# Exploring the interface between a minibinder and MraZ

The starting design is a 79-residue minibinder that rests three helices and a loop against the transcriptional regulator MraZ from Cyclobacteriaceae. All structures and binding outcomes here are computed rather than measured.

Target sequence: MGVFTGDYICKLDAKGRLVLPARLKASLPESPSNELYLRKGLENCLVLRTHLEAKKEYSLLANLDATDERVRDFQRAYFRREVIVEMDSAGRILIPKNLLLYAKLEDSASVIGIGTRIEIWNTESLDAREEAALGNYAAMYSEFMGKNG

Starting binder: NLLYFYLNGGIFTLEDQGKVLEQSLANPKASLAAIELHIDVGKEMIPEEKDKKEAREALEKVIKKAEEYVKKAKERAAQ

In silico complex, binder last:
Amino acid sequence: MGVFTGDYICKLDAKGRLVLPARLKASLPESPSNELYLRKGLENCLVLRTHLEAKKEYSLLANLDATDERVRDFQRAYFRREVIVEMDSAGRILIPKNLLLYAKLEDSASVIGIGTRIEIWNTESLDAREEAALGNYAAMYSEFMGKNG
Amino acid sequence: NLLYFYLNGGIFTLEDQGKVLEQSLANPKASLAAIELHIDVGKEMIPEEKDKKEAREALEKVIKKAEEYVKKAKERAAQ
């Protein structure tokens, strides 16, 4: 199982291409394709993960009761603008413009490995969220890592 | 809830996939396409989690049950 870790600053070129850091690329499991799945994250970031991790998410979504209008709205929000990106021989992925706008990415991005996924952030946005979260870090550690997570 | 947690990068186990598949088999509203997706995901997870023999075998049994369900459902629809 590939585990993504590390914190990287990556440049984006004029077309929206980003070179995946070598250590993250090396953590990818063996795969018949160079395809990765890119979607919106909840905090105006992007989430990049393998086909298997995406399919696990799809499996959970498929079990929701779609006769509920709220479920359908959620499914639409989840799937809209998700794309399959192919990593080229240089390790580059192309981020579509609509996702660049969603995540407020211009000429650089923070790329972080978080276990089963990679997140791509506007660096200023990520710094601000970390600053706010660190005020409660010990309490959160106890709550999430203590009795049962 | 659990779905929200998993969609945001929480841990999803062989046992969790087995539960998803069994819930789908018990749900009269579940489509065959959804059940087939659950089977495919389970099959792809098993090689990635080789160290959990008991969980792997349990999921394989549920997958076999689900495959027979799908086969019978398709045979009935073809009549």
């Amino acid at each position: 199982m590939g585990v993504f870790t590390g914190d990287y600053i990556c440049k984006l070129d004029a077309k929206g291409r980003l070179v995946l850091p070598a250590r993250l690329k090396a953590s990818l499991p063996e795969s018949p394709s160079n395809e990765l799945y890119l979607r919106k994250g909840l905090e105006n970031c992007l989430v990049l993960r393998t086909h298997l991790e995406a399919k696990k998410e799809y499996s959970l979504l498929a079990n929701l009761d779609a006769t509920d209008e709220r479920v359908r709205d959620f499914q639409r929000a989840y799937f809209r603008r998700e794309v399959i990106v192919e990593m080229d021989s240089a390790g580059r992925i192309l981020i579509p413009k609509n996702l660049l706008l969603y995540a407020k990415l211009e000429d650089s991005a923070s790329v972080i490995g978080i276990g089963t996924r990679i997140e791509i952030w506007n660096t200023e946005s990520l710094d601000a969220r970390e600053e706010a979260a660190l005020g409660n870090y010990a309490a959160m550690y106890s709550e999430f890592m203590g009795k049962n997570g | 809830n659990l779905l929200y947690f998993y969609l945001n990068g929480g841990i999803f186990t062989l046992e969790d996939q087995g539960k998803v598949l069994e819930q789908s088999l018990a749900n009269p509203k579940a489509s065959l396409a959804a059940i087939e997706l659950h089977i495919d995901v389970g099959k792809e997870m098993i090689p990635e989690e080789k160290d959990k023999k008991e969980a792997r075998e349990a999921l394989e049994k549920v997958i076999k049950k689900a495959e027979e369900y799908v086969k019978k459902a398709k045979e009935r629809a073809a009549q």

The binder sits mainly on the target helix running from L52 to N63. From binder helix 1, L3 meets target L60 and L64, Y6 meets target L60, and L7 meets target E57. In the following loop, F12 covers target K56 and L60. From helix 2, Q17 hydrogen-bonds to target S59, and V20 makes a backbone hydrogen bond with target N63. Binder helix 3 lays L37, H38, V41, E44, M45 and E48 along the target helix.

Each mutant is made from the best design so far, and only improvements are carried forward.

## Along the target helix and its neighbouring loops

Binder E44 lies against target L52 and forms a salt bridge with target K55. Is this binder improved by E44W?

Prediction: It appears not; modelled binding worsens. The mutant has no reliable placement on the target, possibly because tryptophan adds bulk and cannot pair its charge with a lysine as glutamate does.

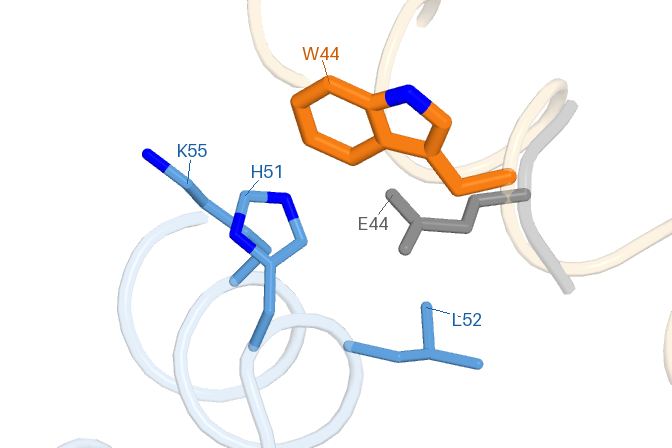
E44W near target H51, L52 and K55, with the old side chain in gray, the new one in orange and target residues in blue. Here and below, any dashes link polar atoms that lie close in one sampled model; only those that persist from model to model count as bonds in the text.

N8, on binder helix 1, only grazes target L42 and R117. How does N8Y change affinity for the target?

Prediction: It probably leaves affinity unchanged. The tyrosine settles against target L42, and binder Y6 picks up target K56, but this extra packing seems to be worth little.

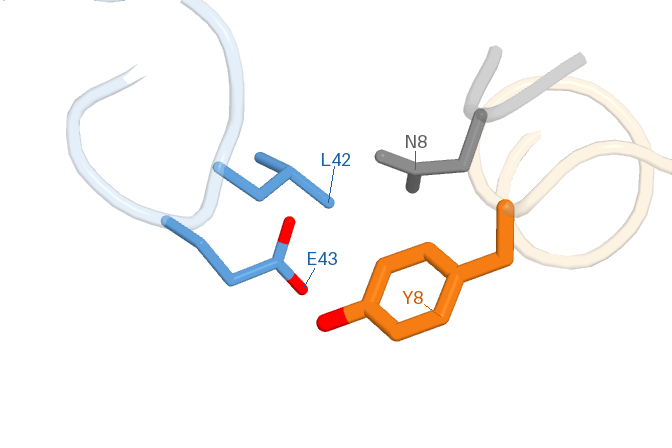
N8Y beside target L42 and E43.

Binder L37 rests on target Y58 and S59. Is L37I an upgrade over the best design so far?

Prediction: No, it is a downgrade, and no dependable bound arrangement emerges. Isoleucine is as large and greasy as leucine but branches nearer the backbone, which may suit both the helix and this surface less well.

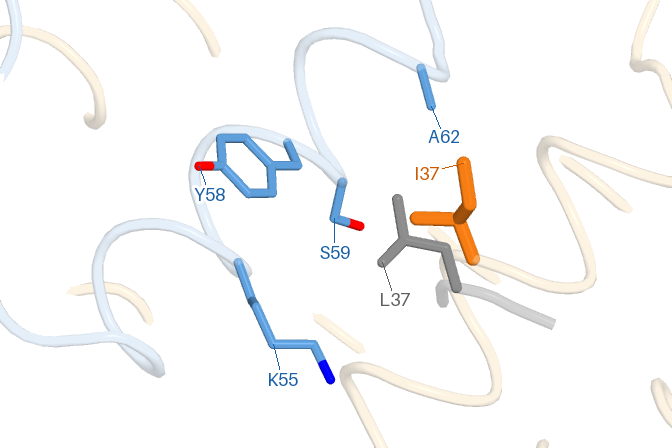
L37I with target K55, Y58, S59 and A62.

Q23, on binder helix 2, brushes target N63. Does the Q23T mutant gain or lose affinity?

Prediction: Neither; computed affinity is conserved. The shorter threonine brushes the same residue, suggesting that little depends on this side chain in the starting design.

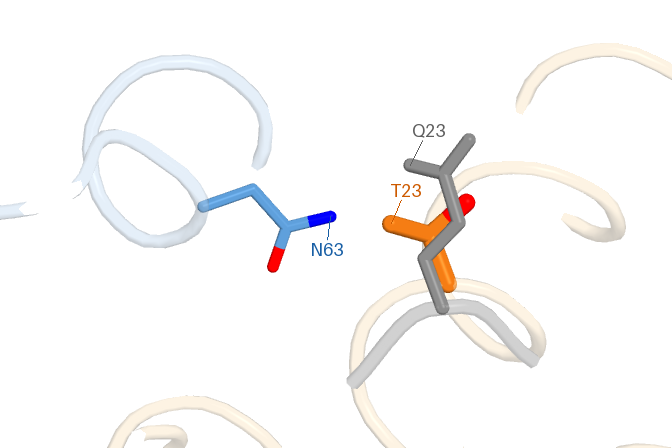
Q23T next to target N63.

Suppose you need a binder at least as good as the best design so far. Does E44R, which reverses the charge facing target L52 and K55, clear that bar?

Prediction: No, it falls short. Its position on the target is uncertain, plausibly because arginine repels the lysine that glutamate attracts.

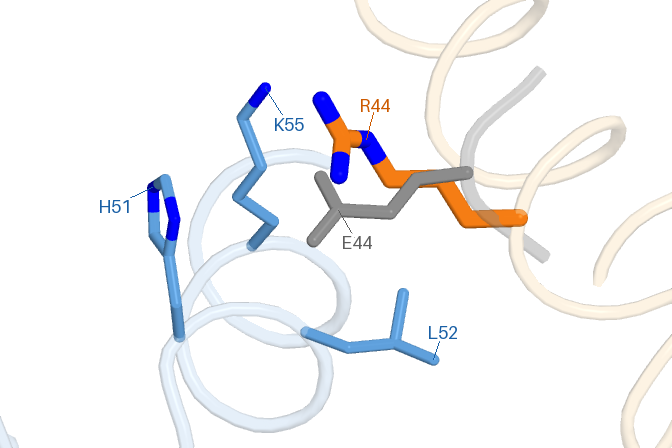
E44R with target H51, L52 and K55.

Y4, on binder helix 1, makes no lasting contact with the target. Does removing its hydroxyl through Y4F compromise binding?

Prediction: No, binding is expected to stay intact. Phenylalanine also finds no steady partner, so the hydroxyl seems dispensable. The backbone hydrogen bond between binder V20 and target N63 disappears at no evident cost.

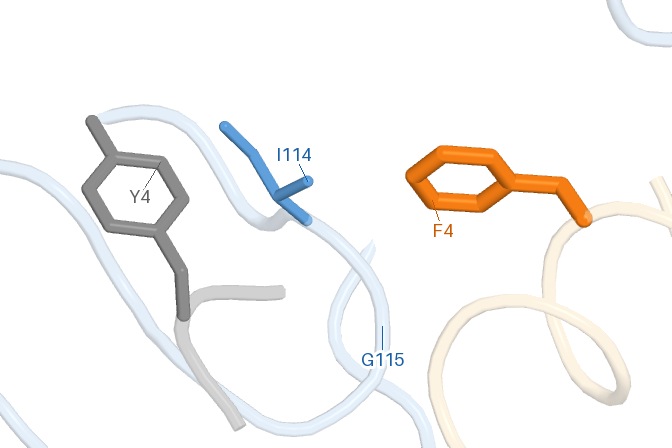
Y4F near target I114 and G115, with the old binder laid onto the new pose.

Q17, on binder helix 2, hydrogen-bonds to target S59. Is the binder improved by Q17M?

Prediction: It appears so, by a large margin, and Q17M is carried forward. Methionine only skims target S59, but contacts with target N63 rearrange. Binder V20 trades its backbone hydrogen bond for packing, binder Q23 gains a hydrogen bond, and binder H38 loses one. Replacing the polar amide may let helix 2 settle more comfortably, though the contacts do not explain so large a gain.

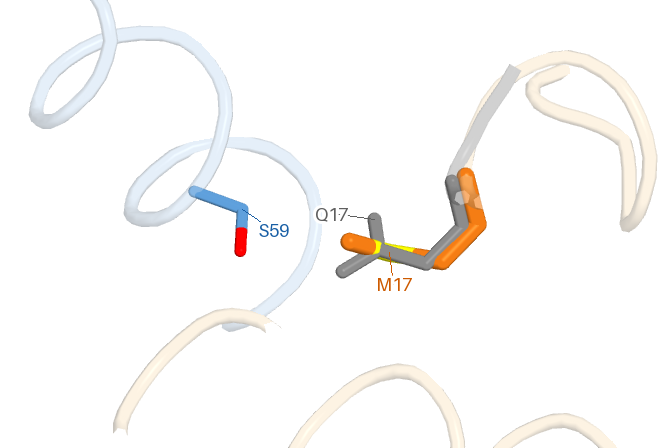
Q17M beside target S59.

## Binder helix 3 and the loop after helix 1

The best design so far now carries M17, and its E44 still meets target L52 and K55. How does E44D change affinity?

Prediction: It probably leaves affinity about the same. The shorter aspartate gives up packing against target L52 but keeps the salt bridge to K55, which suggests that charge matters more than reach. Glutamate stays in the design.

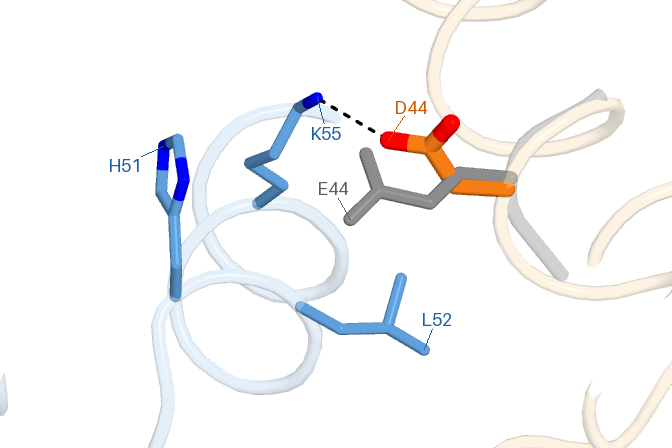
E44D near target H51, L52 and K55.

The binder's loop residue F12 lies across target K56 and L60. Is F12I an upgrade?

Prediction: No, it is a steep downgrade. Isoleucine touches the same residues, and binder L37 adds contact with target S59, so the contacts alone do not explain the drop. A broad, flat ring may cover the leucine and the lysine's hydrocarbon stem better than a compact, branched chain.

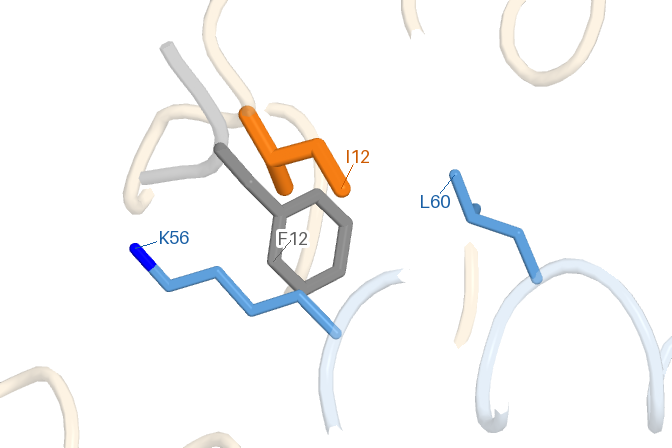
F12I with target K56 and L60.

Binder L37 now leans on target Y58. Does the L37E mutant gain or lose affinity?

Prediction: It loses a great deal of computed affinity and cannot be placed reliably. A carboxylate is costly to pull out of water and is probably a poor substitute for leucine against an aromatic ring.

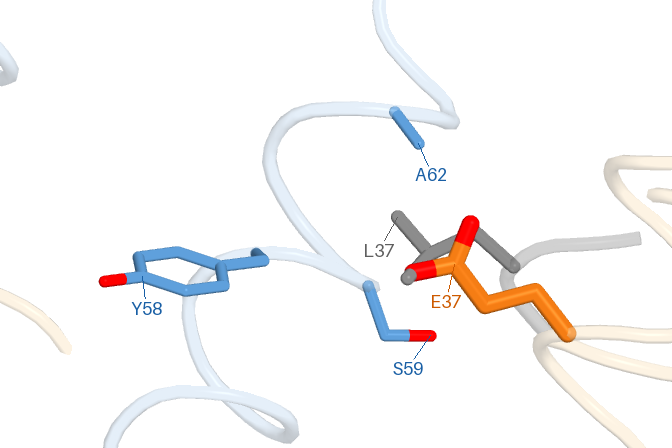
L37E beside target Y58, S59 and A62.

F12Q puts a polar amide in place of the binder ring covering target K56 and L60. Is this mutant at least as good as the best design so far?

Prediction: No, it falls short. Glutamine holds no steady contact, and the binder shifts so that its I11 takes over the patch. At target N63, binder V20 and Q23 let go while H38 regains its hydrogen bond. The patch seems to favor nonpolar cover, and the neighbour stepping in may be why this costs less than F12I.

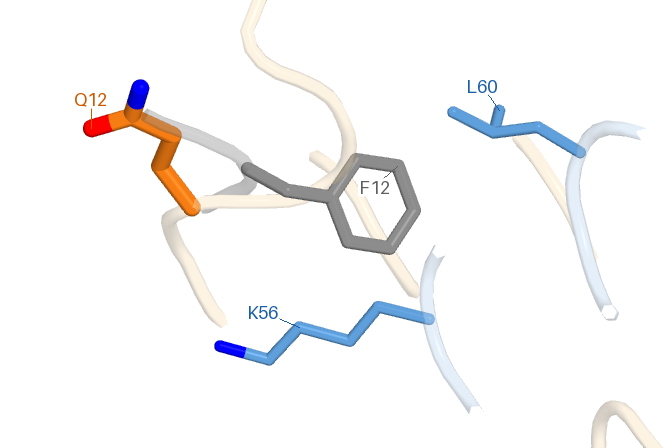
F12Q near target K56 and L60.

E44V places a small nonpolar side chain where the binder's glutamate meets target L52 and K55. Does it compromise binding?

Prediction: Yes, modelled binding is severely compromised. Valine still touches target L52, but the salt bridge is gone, and binder H38 again replaces V20 and Q23 at target N63. The lost charge is the likely cause, perhaps compounded by valine's poor fit in helices.

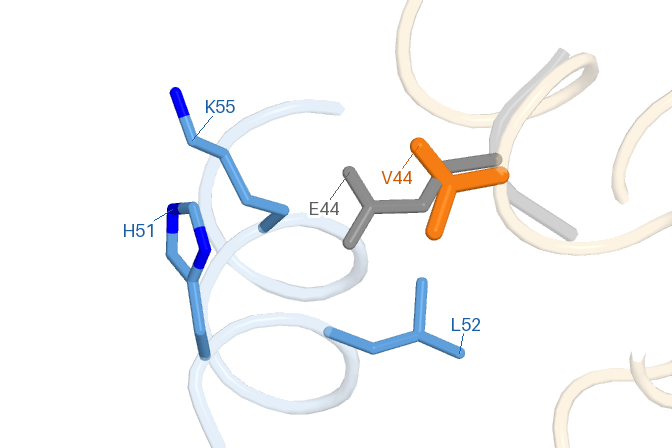
E44V with target H51, L52 and K55.

## Binder helices 1 and 3

Binder N8 sits at the fringe of target L42, E43 and R117. Is the binder improved by N8K?

Prediction: It appears so, and greatly; N8K joins Q17M in the best design so far. Lysine forms a salt bridge with target E43, and binder L3 gains contact with target F74. Since tyrosine adds packing here without benefit, the charge pairing probably makes the difference.

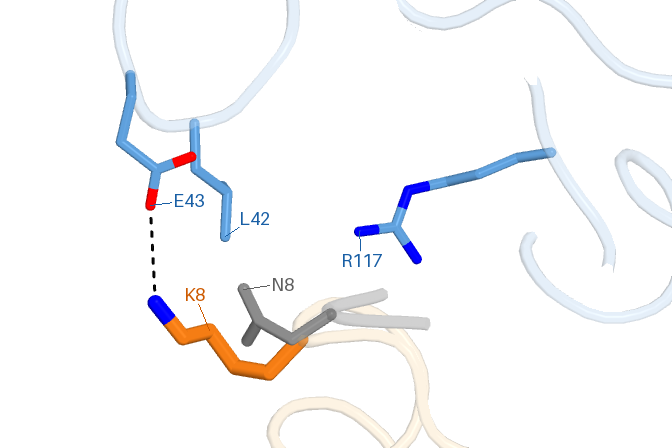
N8K among target L42, E43 and R117.

Binder Y6 now hydrogen-bonds to target E53 and lies against target K56, E57 and L60. How does Y6F change affinity?

Prediction: It probably lowers affinity. The ring moves to target R39 and L42, and binder L3 loses target L60, L64 and F74. Binder L2 picks up target L61 and F74, and binder F5 meets target E57, without making up the loss. The hydroxyl may hold helix 1 in register, unlike the one on binder Y4, which has no steady target partner.

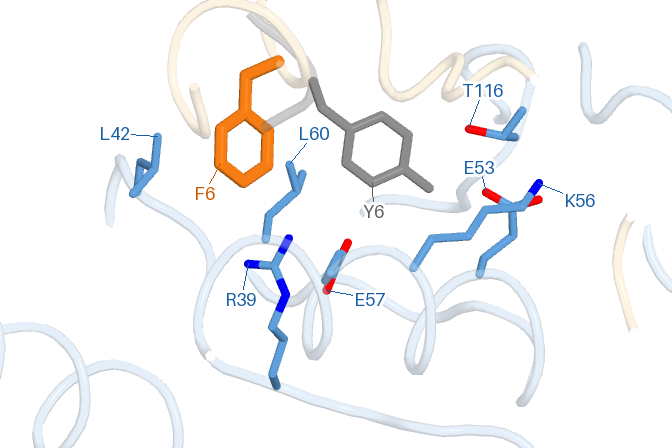
Y6F with target R39, L42, E53, K56, E57 and L60.

E44M swaps the binder's acid at target L52 and K55 for a neutral chain of similar length. Is it an upgrade?

Prediction: No, it is a downgrade. Methionine lies against target H51 and L52 but forms no salt bridge, and binder Y6 loses contact with target K56. Of the replacements at this position, only aspartate holds level, pointing again to the negative charge.

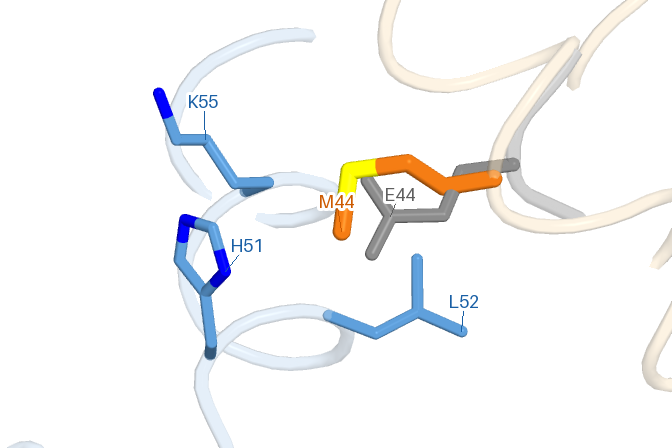
E44M beside target H51, L52 and K55.

L7, on binder helix 1, rests against target E57. Does the L7N mutant gain or lose affinity?

Prediction: Its computed affinity falls sharply. Asparagine finds no steady partner and the binder shifts, with its L2 leaving target L60 and its L3 leaving target L60 and L64. Leucine probably braces this helix by packing against the glutamate's carbon chain, something a short polar residue does poorly.

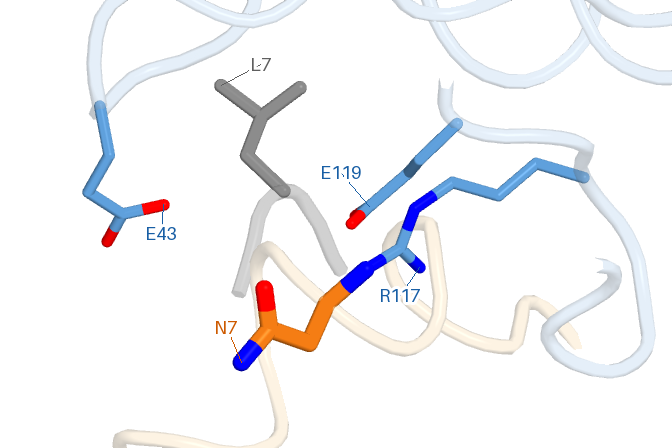
L7N near target E43, R117 and E119, with the old binder laid onto the new pose.

M45, on binder helix 3, lies against target K56. Does M45L at least match the best design so far?

Prediction: No, it falls far short, with no trustworthy bound structure. Both residues are nonpolar, so shape may be the issue: slender, flexible methionine could fit beside the lysine where forked leucine cannot.

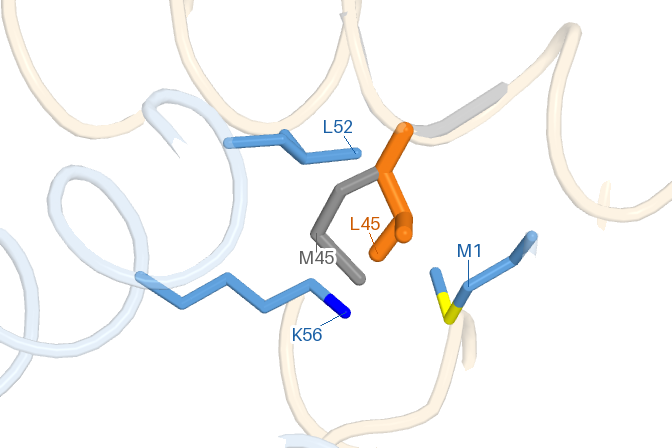
M45L with target M1, L52 and K56.

L37V shortens the binder side chain resting on target Y58. Does it compromise binding?

Prediction: Yes, binding is expected to weaken. Valine touches target S59 instead of Y58, and binder Q23 loses its hydrogen bond to target N63. Binder H38, V41 and E44 add packing against target A62, S59 and K55, respectively, without compensating. Like isoleucine, valine branches close to the backbone, which may keep it from filling leucine's place.

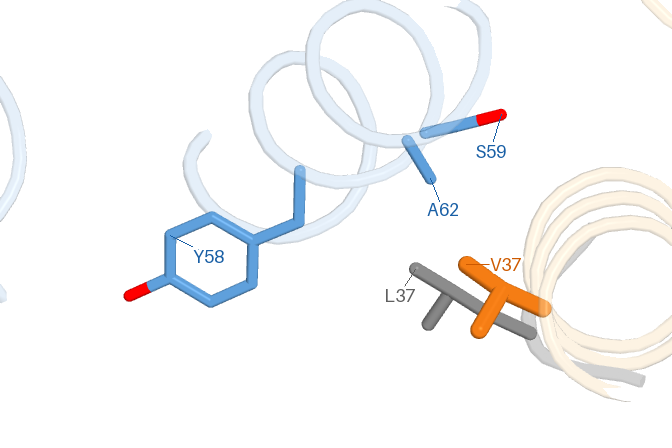
L37V near target Y58, S59 and A62.

E48, on binder helix 3, now makes only glancing contact with target L52. Is the binder improved by E48D?

Prediction: It appears not; modelled binding hardly changes, and the mutation is not kept. Aspartate touches target M1, while binder V20 and Q23 lose their contacts with target N63. Position 48 seems peripheral, and those lost contacts may not be essential.

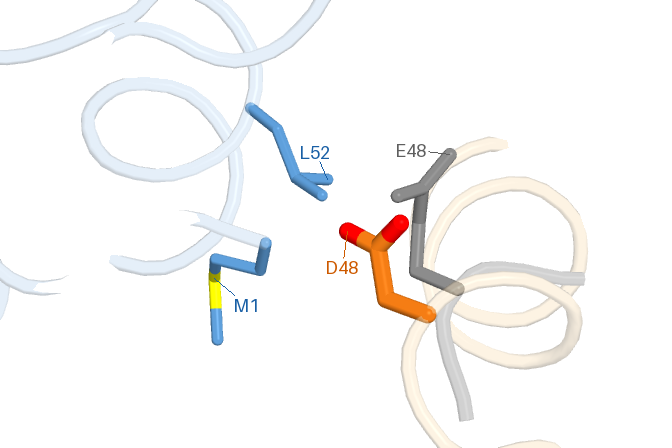
E48D beside target M1 and L52.

## The interface as a whole

The best design overall carries Q17M and N8K. It is predicted to bind far better than the starting design, and its interface is modelled with confidence.

Final binder: NLLYFYLKGGIFTLEDMGKVLEQSLANPKASLAAIELHIDVGKEMIPEEKDKKEAREALEKVIKKAEEYVKKAKERAAQ

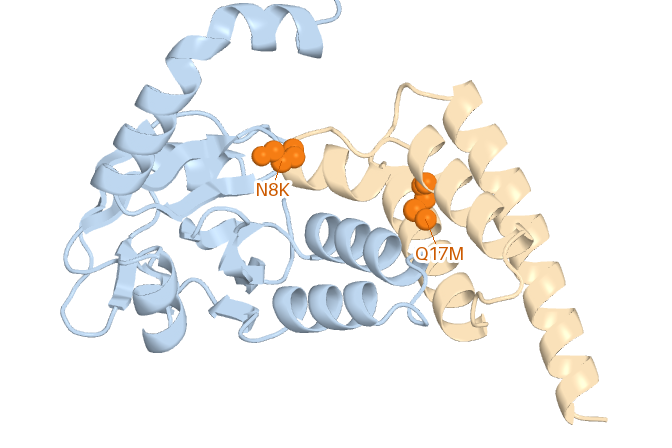
The final complex, with the target in pale blue, the binder in pale orange and the side chains changed by Q17M and N8K as orange spheres.

What does this target want from a binder? At the centre, the predictions favor well-shaped nonpolar cover for target K56, E57 and L60. Binder L2, L3 and V41 contribute, although they are untested by mutation. The tested preferences are for tyrosine at binder position 6, with its hydroxyl reaching target E53, leucine at 7, phenylalanine at 12 and methionine at 45. Nearby, leucine at binder position 37 suits target Y58.

Around that centre, the predictions favor complementary charges: lysine at binder position 8 for target E43, and glutamate or aspartate at 44 for target K55. They also prefer methionine to glutamine at binder position 17. Binder K29 pairs with target D65, and binder H38 hydrogen-bonds to target S59, but neither is tested. Binder positions 4, 23 and 48 tolerate the substitutions tried.

The predictions argue against removing or reversing the binder's charge at 44, putting polar residues at 7, 12 or 37, and dropping the hydroxyl at 6. They also warn against treating nonpolar residues as interchangeable, since F12I, L37I, L37V and M45L all weaken computed binding.